User: How can a small protein grip a site that mixes greasy side chains, exposed backbone and charges of both signs? The target is peptide deformylase 2 from Geobacillus stearothermophilus, and the design is a 69-residue minibinder.

Target: MITMKDIIKEGHPTLRKVAEPVPLPPSEEDKRILQSLLDYVKMSQDPELAAKYGLRPGIGLAAPQINVSKRMIAVHVTDENGTLYSYALFNPKIVSHSVQQCYLTTGEGCLSVDRDVPGYVLRYARITVTGTTLDGEEVTLRLKGLPAIVFQHEIDHLNGIMFYDRINPADPFQVPDGAIPIGR

Starting binder: QNNGNSNVLNREELEEFIEEEELDTTVEEIVRKGRVKAQLKDGREVTISLLSYDEDDDDDIQALIQLIL

Modelled complex:
Amino acid sequence: MITMKDIIKEGHPTLRKVAEPVPLPPSEEDKRILQSLLDYVKMSQDPELAAKYGLRPGIGLAAPQINVSKRMIAVHVTDENGTLYSYALFNPKIVSHSVQQCYLTTGEGCLSVDRDVPGYVLRYARITVTGTTLDGEEVTLRLKGLPAIVFQHEIDHLNGIMFYDRINPADPFQVPDGAIPIGR
Amino acid sequence: QNNGNSNVLNREELEEFIEEEELDTTVEEIVRKGRVKAQLKDGREVTISLLSYDEDDDDDIQALIQLIL
Repeated sequence: MITMKDIIKEGHPTLRKVAEPVPLPPSEEDKRILQSLLDYVKMSQDPELAAKYGLRPGIGLAAPQINVSKRMIAVHVTDENGTLYSYALFNPKIVSHSVQQCYLTTGEGCLSVDRDVPGYVLRYARITVTGTTLDGEEVTLRLKGLPAIVFQHEIDHLNGIMFYDRINPADPFQVPDGAIPIGR
Repeated sequence: QNNGNSNVLNREELEEFIEEEELDTTVEEIVRKGRVKAQLKDGREVTISLLSYDEDDDDDIQALIQLIL
């Protein structure tokens, strides 16, 4: 079971590595790790369980954040329409994306970053993601809005990219013309 | 009113945000601590950080919101 003690922080070298692909079919150890990522994000969003285990709420988690340099992510997020996106994936990959961009109007934070980071994080407005589930099934996901933002945030961790790498350094609140504001 | 495209809130916007999201915090707590973690109704976390505060004018506040992903 993952707890806050397992989550590594900014400055830890693993957060800046390109994570290794998981060999398929996944080992029992790799399945256990991926399941634990999904368990964390789900439990952290339950007020009773989060309080019981001292978990900070998160809506995504990538294996590098627990010092495991492997290409695994979990996401558990409900979009503005009430649609739940609950996925644990080996080897997730963005195989296509829009030219149009978006940004989360609240800005982004991360369980691995304890400092204040002003600014808008630029994301693709729509993405297509492939990956392999715990059951070994290949999925293809077409995402927009908050789920698309969360998937891009977590996949960036697999490439050693932190959210603030995608903020305009000259003007943190400048966004491209036509970029879509996404509310929480 | 929010200033549109910023996650930096003035006092009125911060009070509205706290009320609308039913956060278990206050502007006074944010000023005292400089940074708080608060939970949205759906269990997600935001951090609220004091960027500026004028001790001589309680209405002169800037607070940064960040949604924890």

Model: It has to cover nonpolar surface while finding partners for polar groups that lose their water. Every verdict on binding here rests on prediction, with structures and outcomes computed rather than measured.

User: Each step starts from the running best. Does the binder mutation L69Q reduce binding?

Model: Yes, predicted binding falls sharply. The binder's last residue, L69, rests against target I59, E108 and H153 and forms a backbone hydrogen bond with G109. With glutamine, no reliable bound arrangement emerges, possibly because its amide is costly to bury there. Leucine stays.

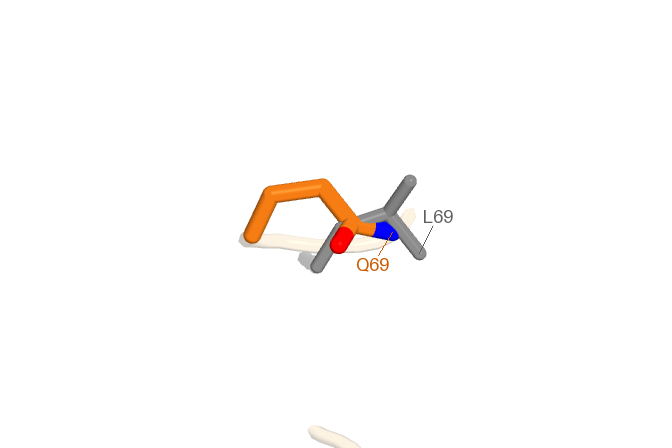
L69Q, with the old binder laid onto the new pose, the old side chain gray and the new orange; target residues, blue in other close-ups, are too distant to appear. The close-ups each come from a single predicted structure, whose polar contacts are dashed; the description keeps to bonds found in a majority of the models.

User: Assess whether I30V with Q66R damages binding.

Model: It does; modelled binding suffers, and both are dropped. Binder position 30, in helix 2, has no lasting target contact either way. In strand 3, Q66 hydrogen-bonds to the backbone of target E108 and V117, whereas arginine bonds to the R115 backbone and forms a salt bridge with D116. That may be a poor trade, though this step cannot separate the mutations.

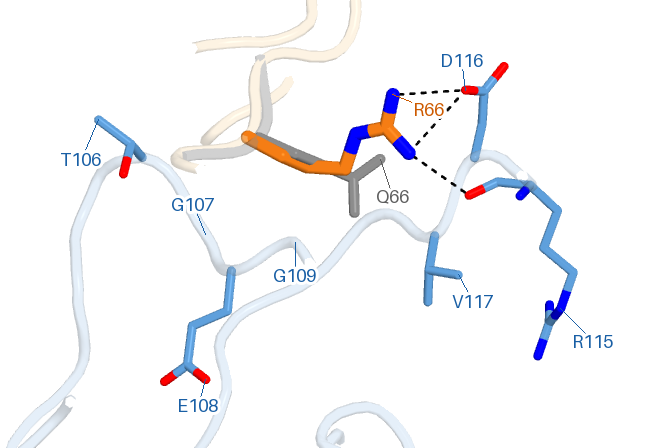
Q66R beside target E108, R115, D116 and V117.

User: Imagine the running best with only L67K changed. How would its affinity compare?

Model: Predicted affinity is much lower. Binder L67, in strand 3, touches target L104 and pairs its backbone with G109. Lysine leaves the binder without a dependable placement, probably because it brings charge to a greasy contact. L67 remains.

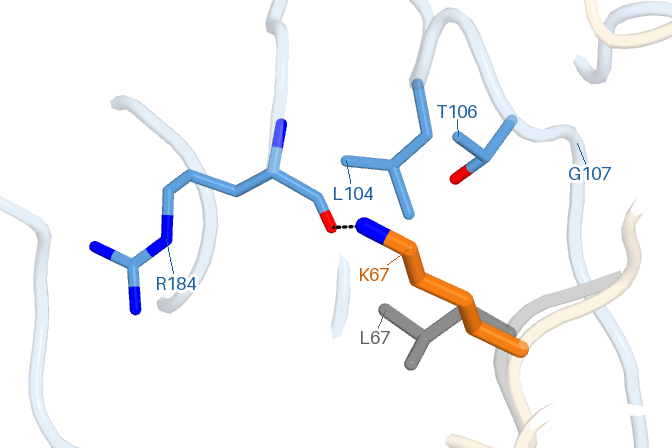
L67K with target L104, T106, G107 and R184.

User: Is I68Y a gain-of-affinity substitution?

Model: No, computed affinity drops steeply, so isoleucine stays. In binder strand 3, I68 lies against target G109 and L111. The tyrosine version has no trustworthy pose, so there are no new contacts to explain the loss.

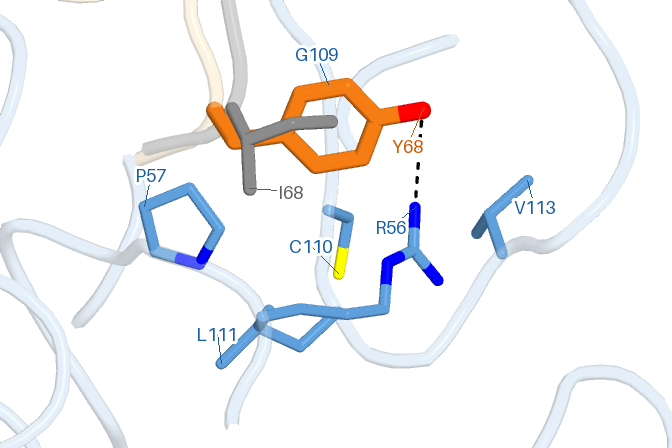
I68Y near target R56, G109, C110 and L111.

User: Would S6W and Q66Y together be worth keeping?

Model: Not especially; predicted binding barely changes, and neither is kept. In the binder's opening loop, tryptophan exchanges serine's backbone hydrogen bond to target Y120 for one to T105, and leans on T106 and R184. Binder Y66 gives up glutamine's hydrogen bonds but bonds to target R56 and, through its backbone, T106. Gains and losses may cancel.

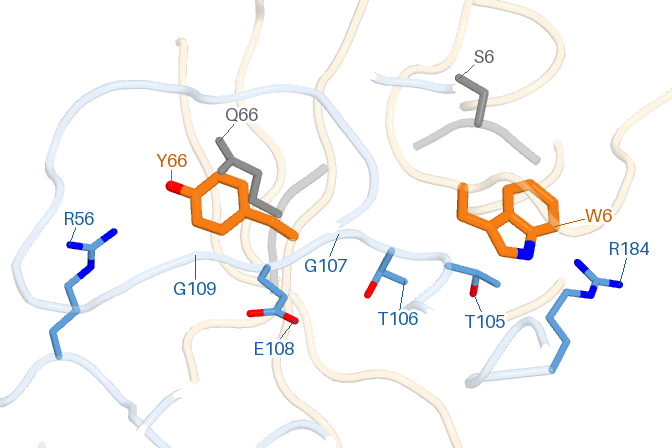
Q66Y and S6W with target R56, T105, T106, E108 and R184.

User: Characterise the binding outcome of K37R.

Model: Predicted binding improves, making this the running best. Both side chains, on binder strand 1, sit against the similarly positive target R56, but arginine also makes a salt bridge with target D114. Its longer reach plausibly helps offset the repulsion. Binder R35 also gains a hydrogen bond to that aspartate's backbone.

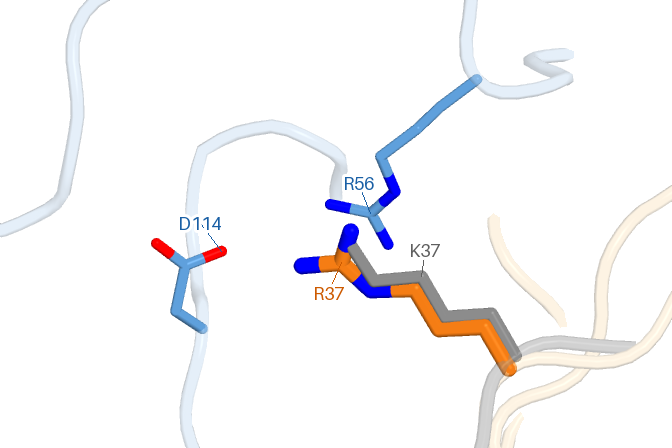
K37R beside target R56 and D114.

User: Does R44I reduce binding?

Model: No, it increases modelled binding and is carried forward. In binder strand 2, R44 touches target I59 and hydrogen-bonds to the R184 backbone. Isoleucine keeps only the I59 contact, while binder L40 settles against target R184. A nonpolar side chain may suit that greasy neighbour better than a charged one.

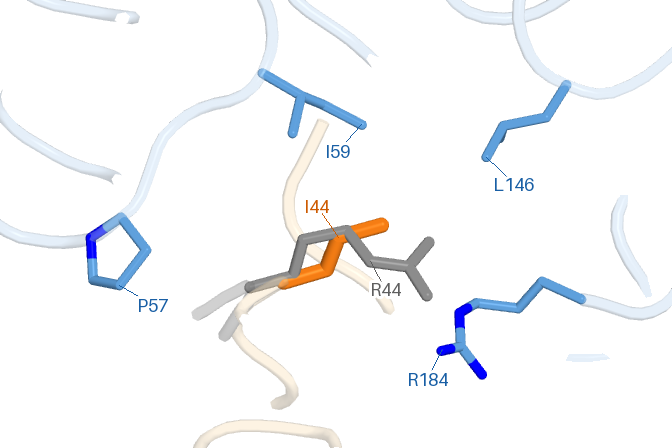
R44I among target P57, I59, L146 and R184.

User: Assess whether N10D with R37S damages binding.

Model: It doesn't; predicted binding is stable, and the running best stands. Binder loop position 10 has no persistent contact before or after. Serine at 37 loses the contact with target R56, but also the repulsion. Arginine's bridge to target D114 is already absent from the running best, which may explain the small effect.

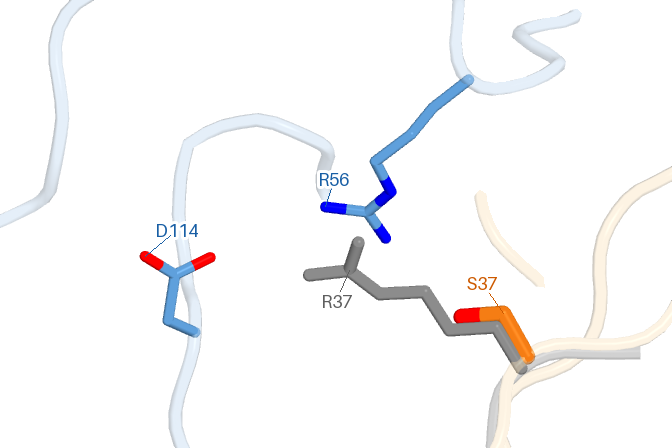
R37S near target R56 and D114.

User: Imagine Q66R alone on the running best. How would affinity compare?

Model: Expected affinity is lower, so Q66 stays. Arginine again swaps hydrogen bonds to the backbone of target E108 and V117 for an R115 backbone bond and a D116 salt bridge. With the mutation now isolated, the result suggests that a well-placed neutral amide is worth more here than an added charge pair.

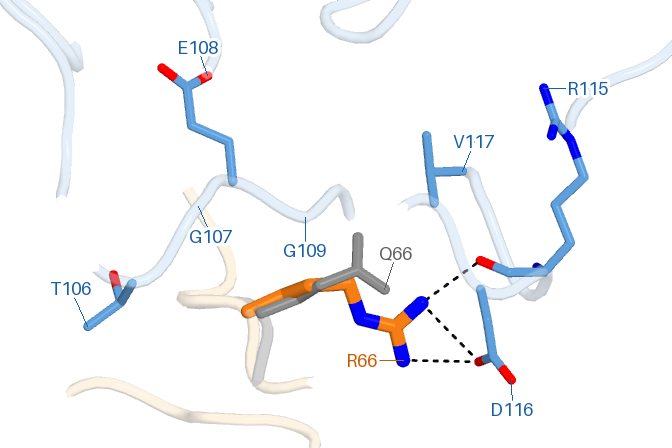
Q66R among target E108, G109, R115, D116 and V117.

User: Is I68N a gain-of-affinity substitution?

Model: No, predicted affinity is about unchanged, and it isn't adopted. Asparagine loses isoleucine's contact with target G109, still touches L111, and hydrogen-bonds to the backbone of P57 and L111. Those bonds may repay the lost nonpolar packing.

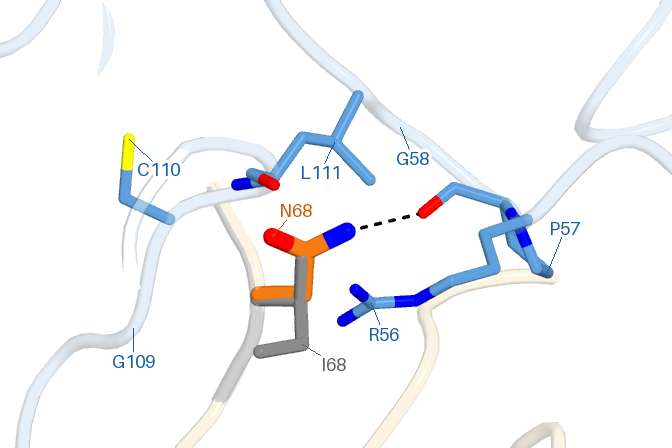
I68N with target P57, G109 and L111.

User: If D42Y and I44Y were adopted, would they be worth keeping?

Model: Yes, computed binding improves, and both join the running best. Binder loop position 42 trades a salt bridge with target R184 for packing against T78. Binder Y44 retains target I59, adds Q45 and hydrogen-bonds to the T78 backbone. Tyrosine offers a broad ring and a polar tip, which may suit this mixed surface, but neither mutation can take the credit alone.

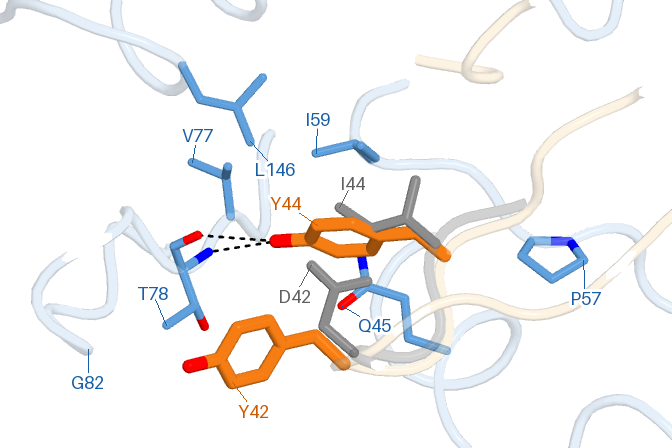
I44Y and D42Y with target Q45, I59 and T78.

User: Characterise the outcome of Y42E with L64A.

Model: Predicted binding is impaired, and both are discarded. Glutamate leaves target T78 and restores a salt bridge with R184. In binder strand 3, L64 covers target D116, V117 and P118, while alanine reaches only P118. Lost packing at either position could be responsible.

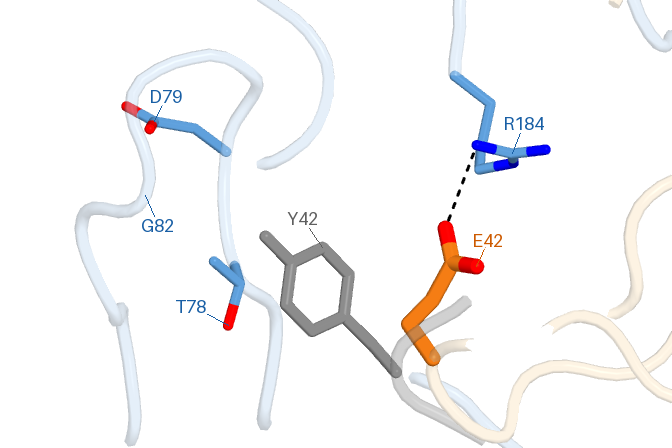
Y42E near target T78, D79, G82 and R184.

User: Does Q66F reduce binding?

Model: Yes, it reduces modelled binding, so glutamine remains. Phenylalanine lies against target E108, G109 and D116, but its ring cannot replace the hydrogen bonds to the E108 and V117 backbone. Tyrosine, tolerated earlier alongside S6W, finds other polar partners, which may be the difference.

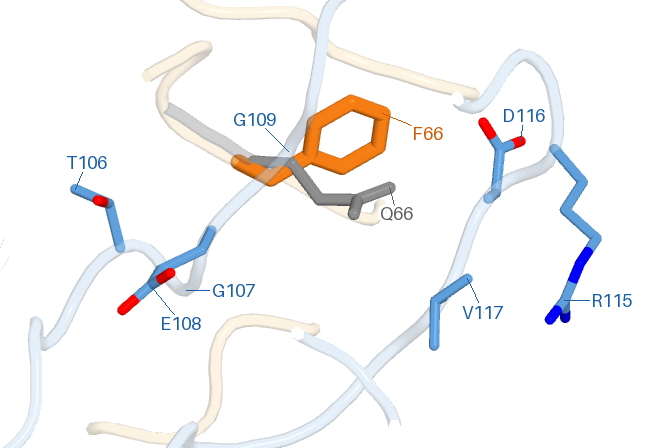
Q66F beside target E108, G109, D116 and V117.

User: Assess whether N7R damages binding.

Model: It doesn't; binding is predicted to hold. In the binder's opening loop, N7 touches target T106, G107 and F173 and hydrogen-bonds to the G119 backbone. Arginine bonds to the target's T105 backbone instead and touches T105, T106, Y120 and F173. It looks like an even exchange, and N7 stays.

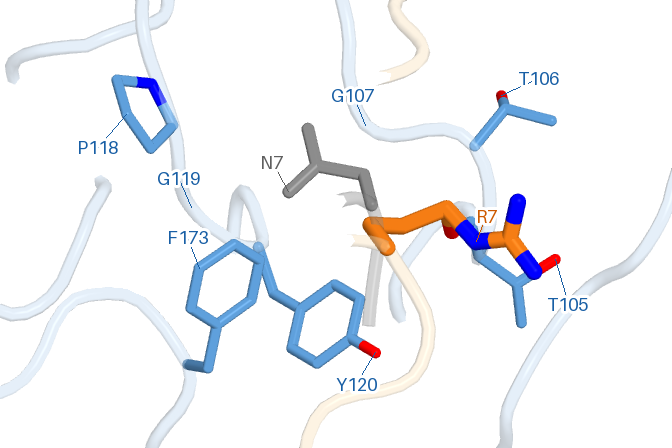
N7R with target T105, T106, G119, Y120 and F173.

User: Imagine a version differing only by L69N. How would its affinity compare?

Model: Predicted affinity is far lower, so leucine is retained. Binder L69 sits against target E108 and H153 and pairs its backbone with G109, while the asparagine version yields no convincing complex. As with glutamine, a polar amide seems unable to replace leucine's hydrocarbon.

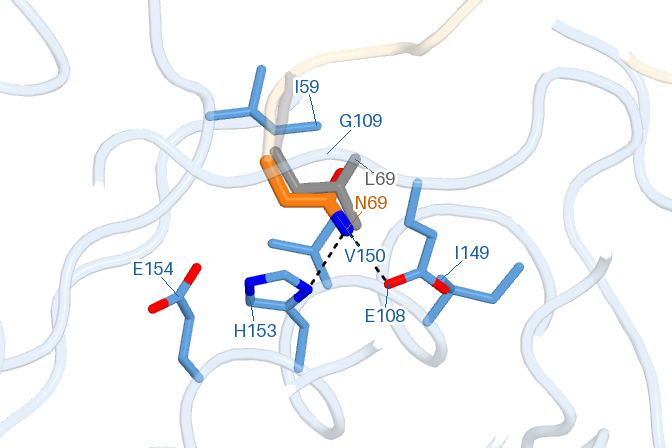
L69N near target I59, E108, G109, V150 and H153.

User: Is K41D with I68Y a gain in affinity?

Model: No, computed affinity is roughly unchanged, and neither is kept. Binder position 41, in strand 1, only grazes target R184 either way. Binder Y68 keeps isoleucine's contacts with target G109 and L111, adds R56 and C110, and hydrogen-bonds to the V113 backbone. Tyrosine can therefore fit, despite its earlier steep loss. K41D or the intervening mutations might matter, but the contacts don't settle why.

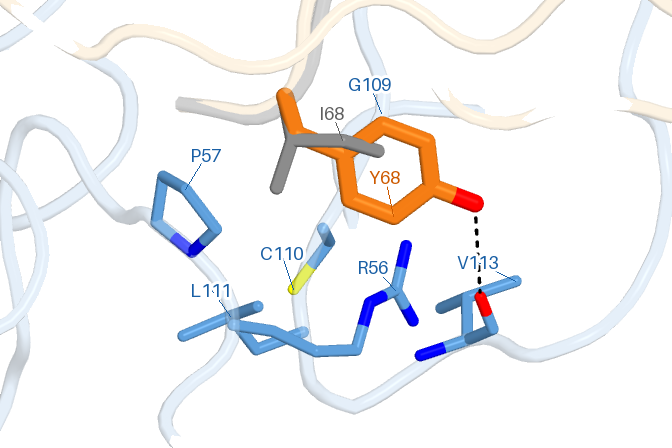
I68Y among target R56, G109, C110, L111 and V113.

User: Which design is best overall, and what does this target want?

Model: The best carries K37R, D42Y and R44Y, and is predicted to bind far better than the start, with a confidently modelled interface.

Final binder: QNNGNSNVLNREELEEFIEEEELDTTVEEIVRKGRVRAQLKYGYEVTISLLSYDEDDDDDIQALIQLIL

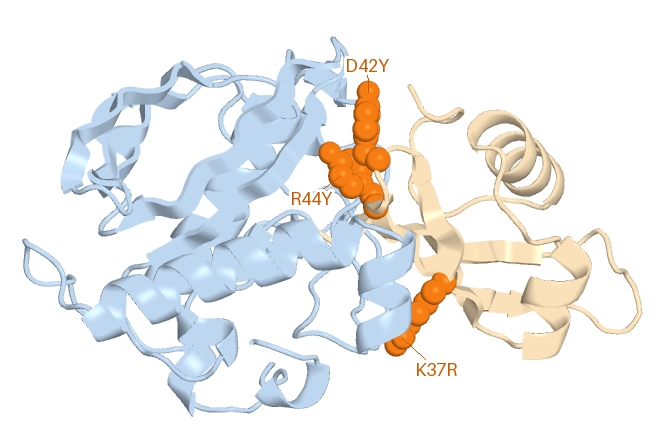
The final complex, with the target pale blue, the binder pale orange and side chains that differ from the start as orange spheres.

The predictions favor a binder whose C-terminal end pairs its backbone with target G109, with leucines at binder positions 67 and 69. Lysine at 67 and amides at 69 are the clearest things to avoid. At binder position 66 they favor glutamine, bonded to target backbone, over arginine or phenylalanine. Position 68 accepts isoleucine or a hydrogen-bonding asparagine, while tyrosine depends on context.

Elsewhere on the binder, the opening loop tolerates the changes tried, and arginine is preferred to lysine at 37, though it appears dispensable later. Position 44 does better with an uncharged side chain against target I59, and best as tyrosine alongside binder Y42. The predictions favor keeping that pair and the bulk of binder L64, and avoiding the sacrifice of packing or backbone hydrogen bonds merely to add a salt bridge.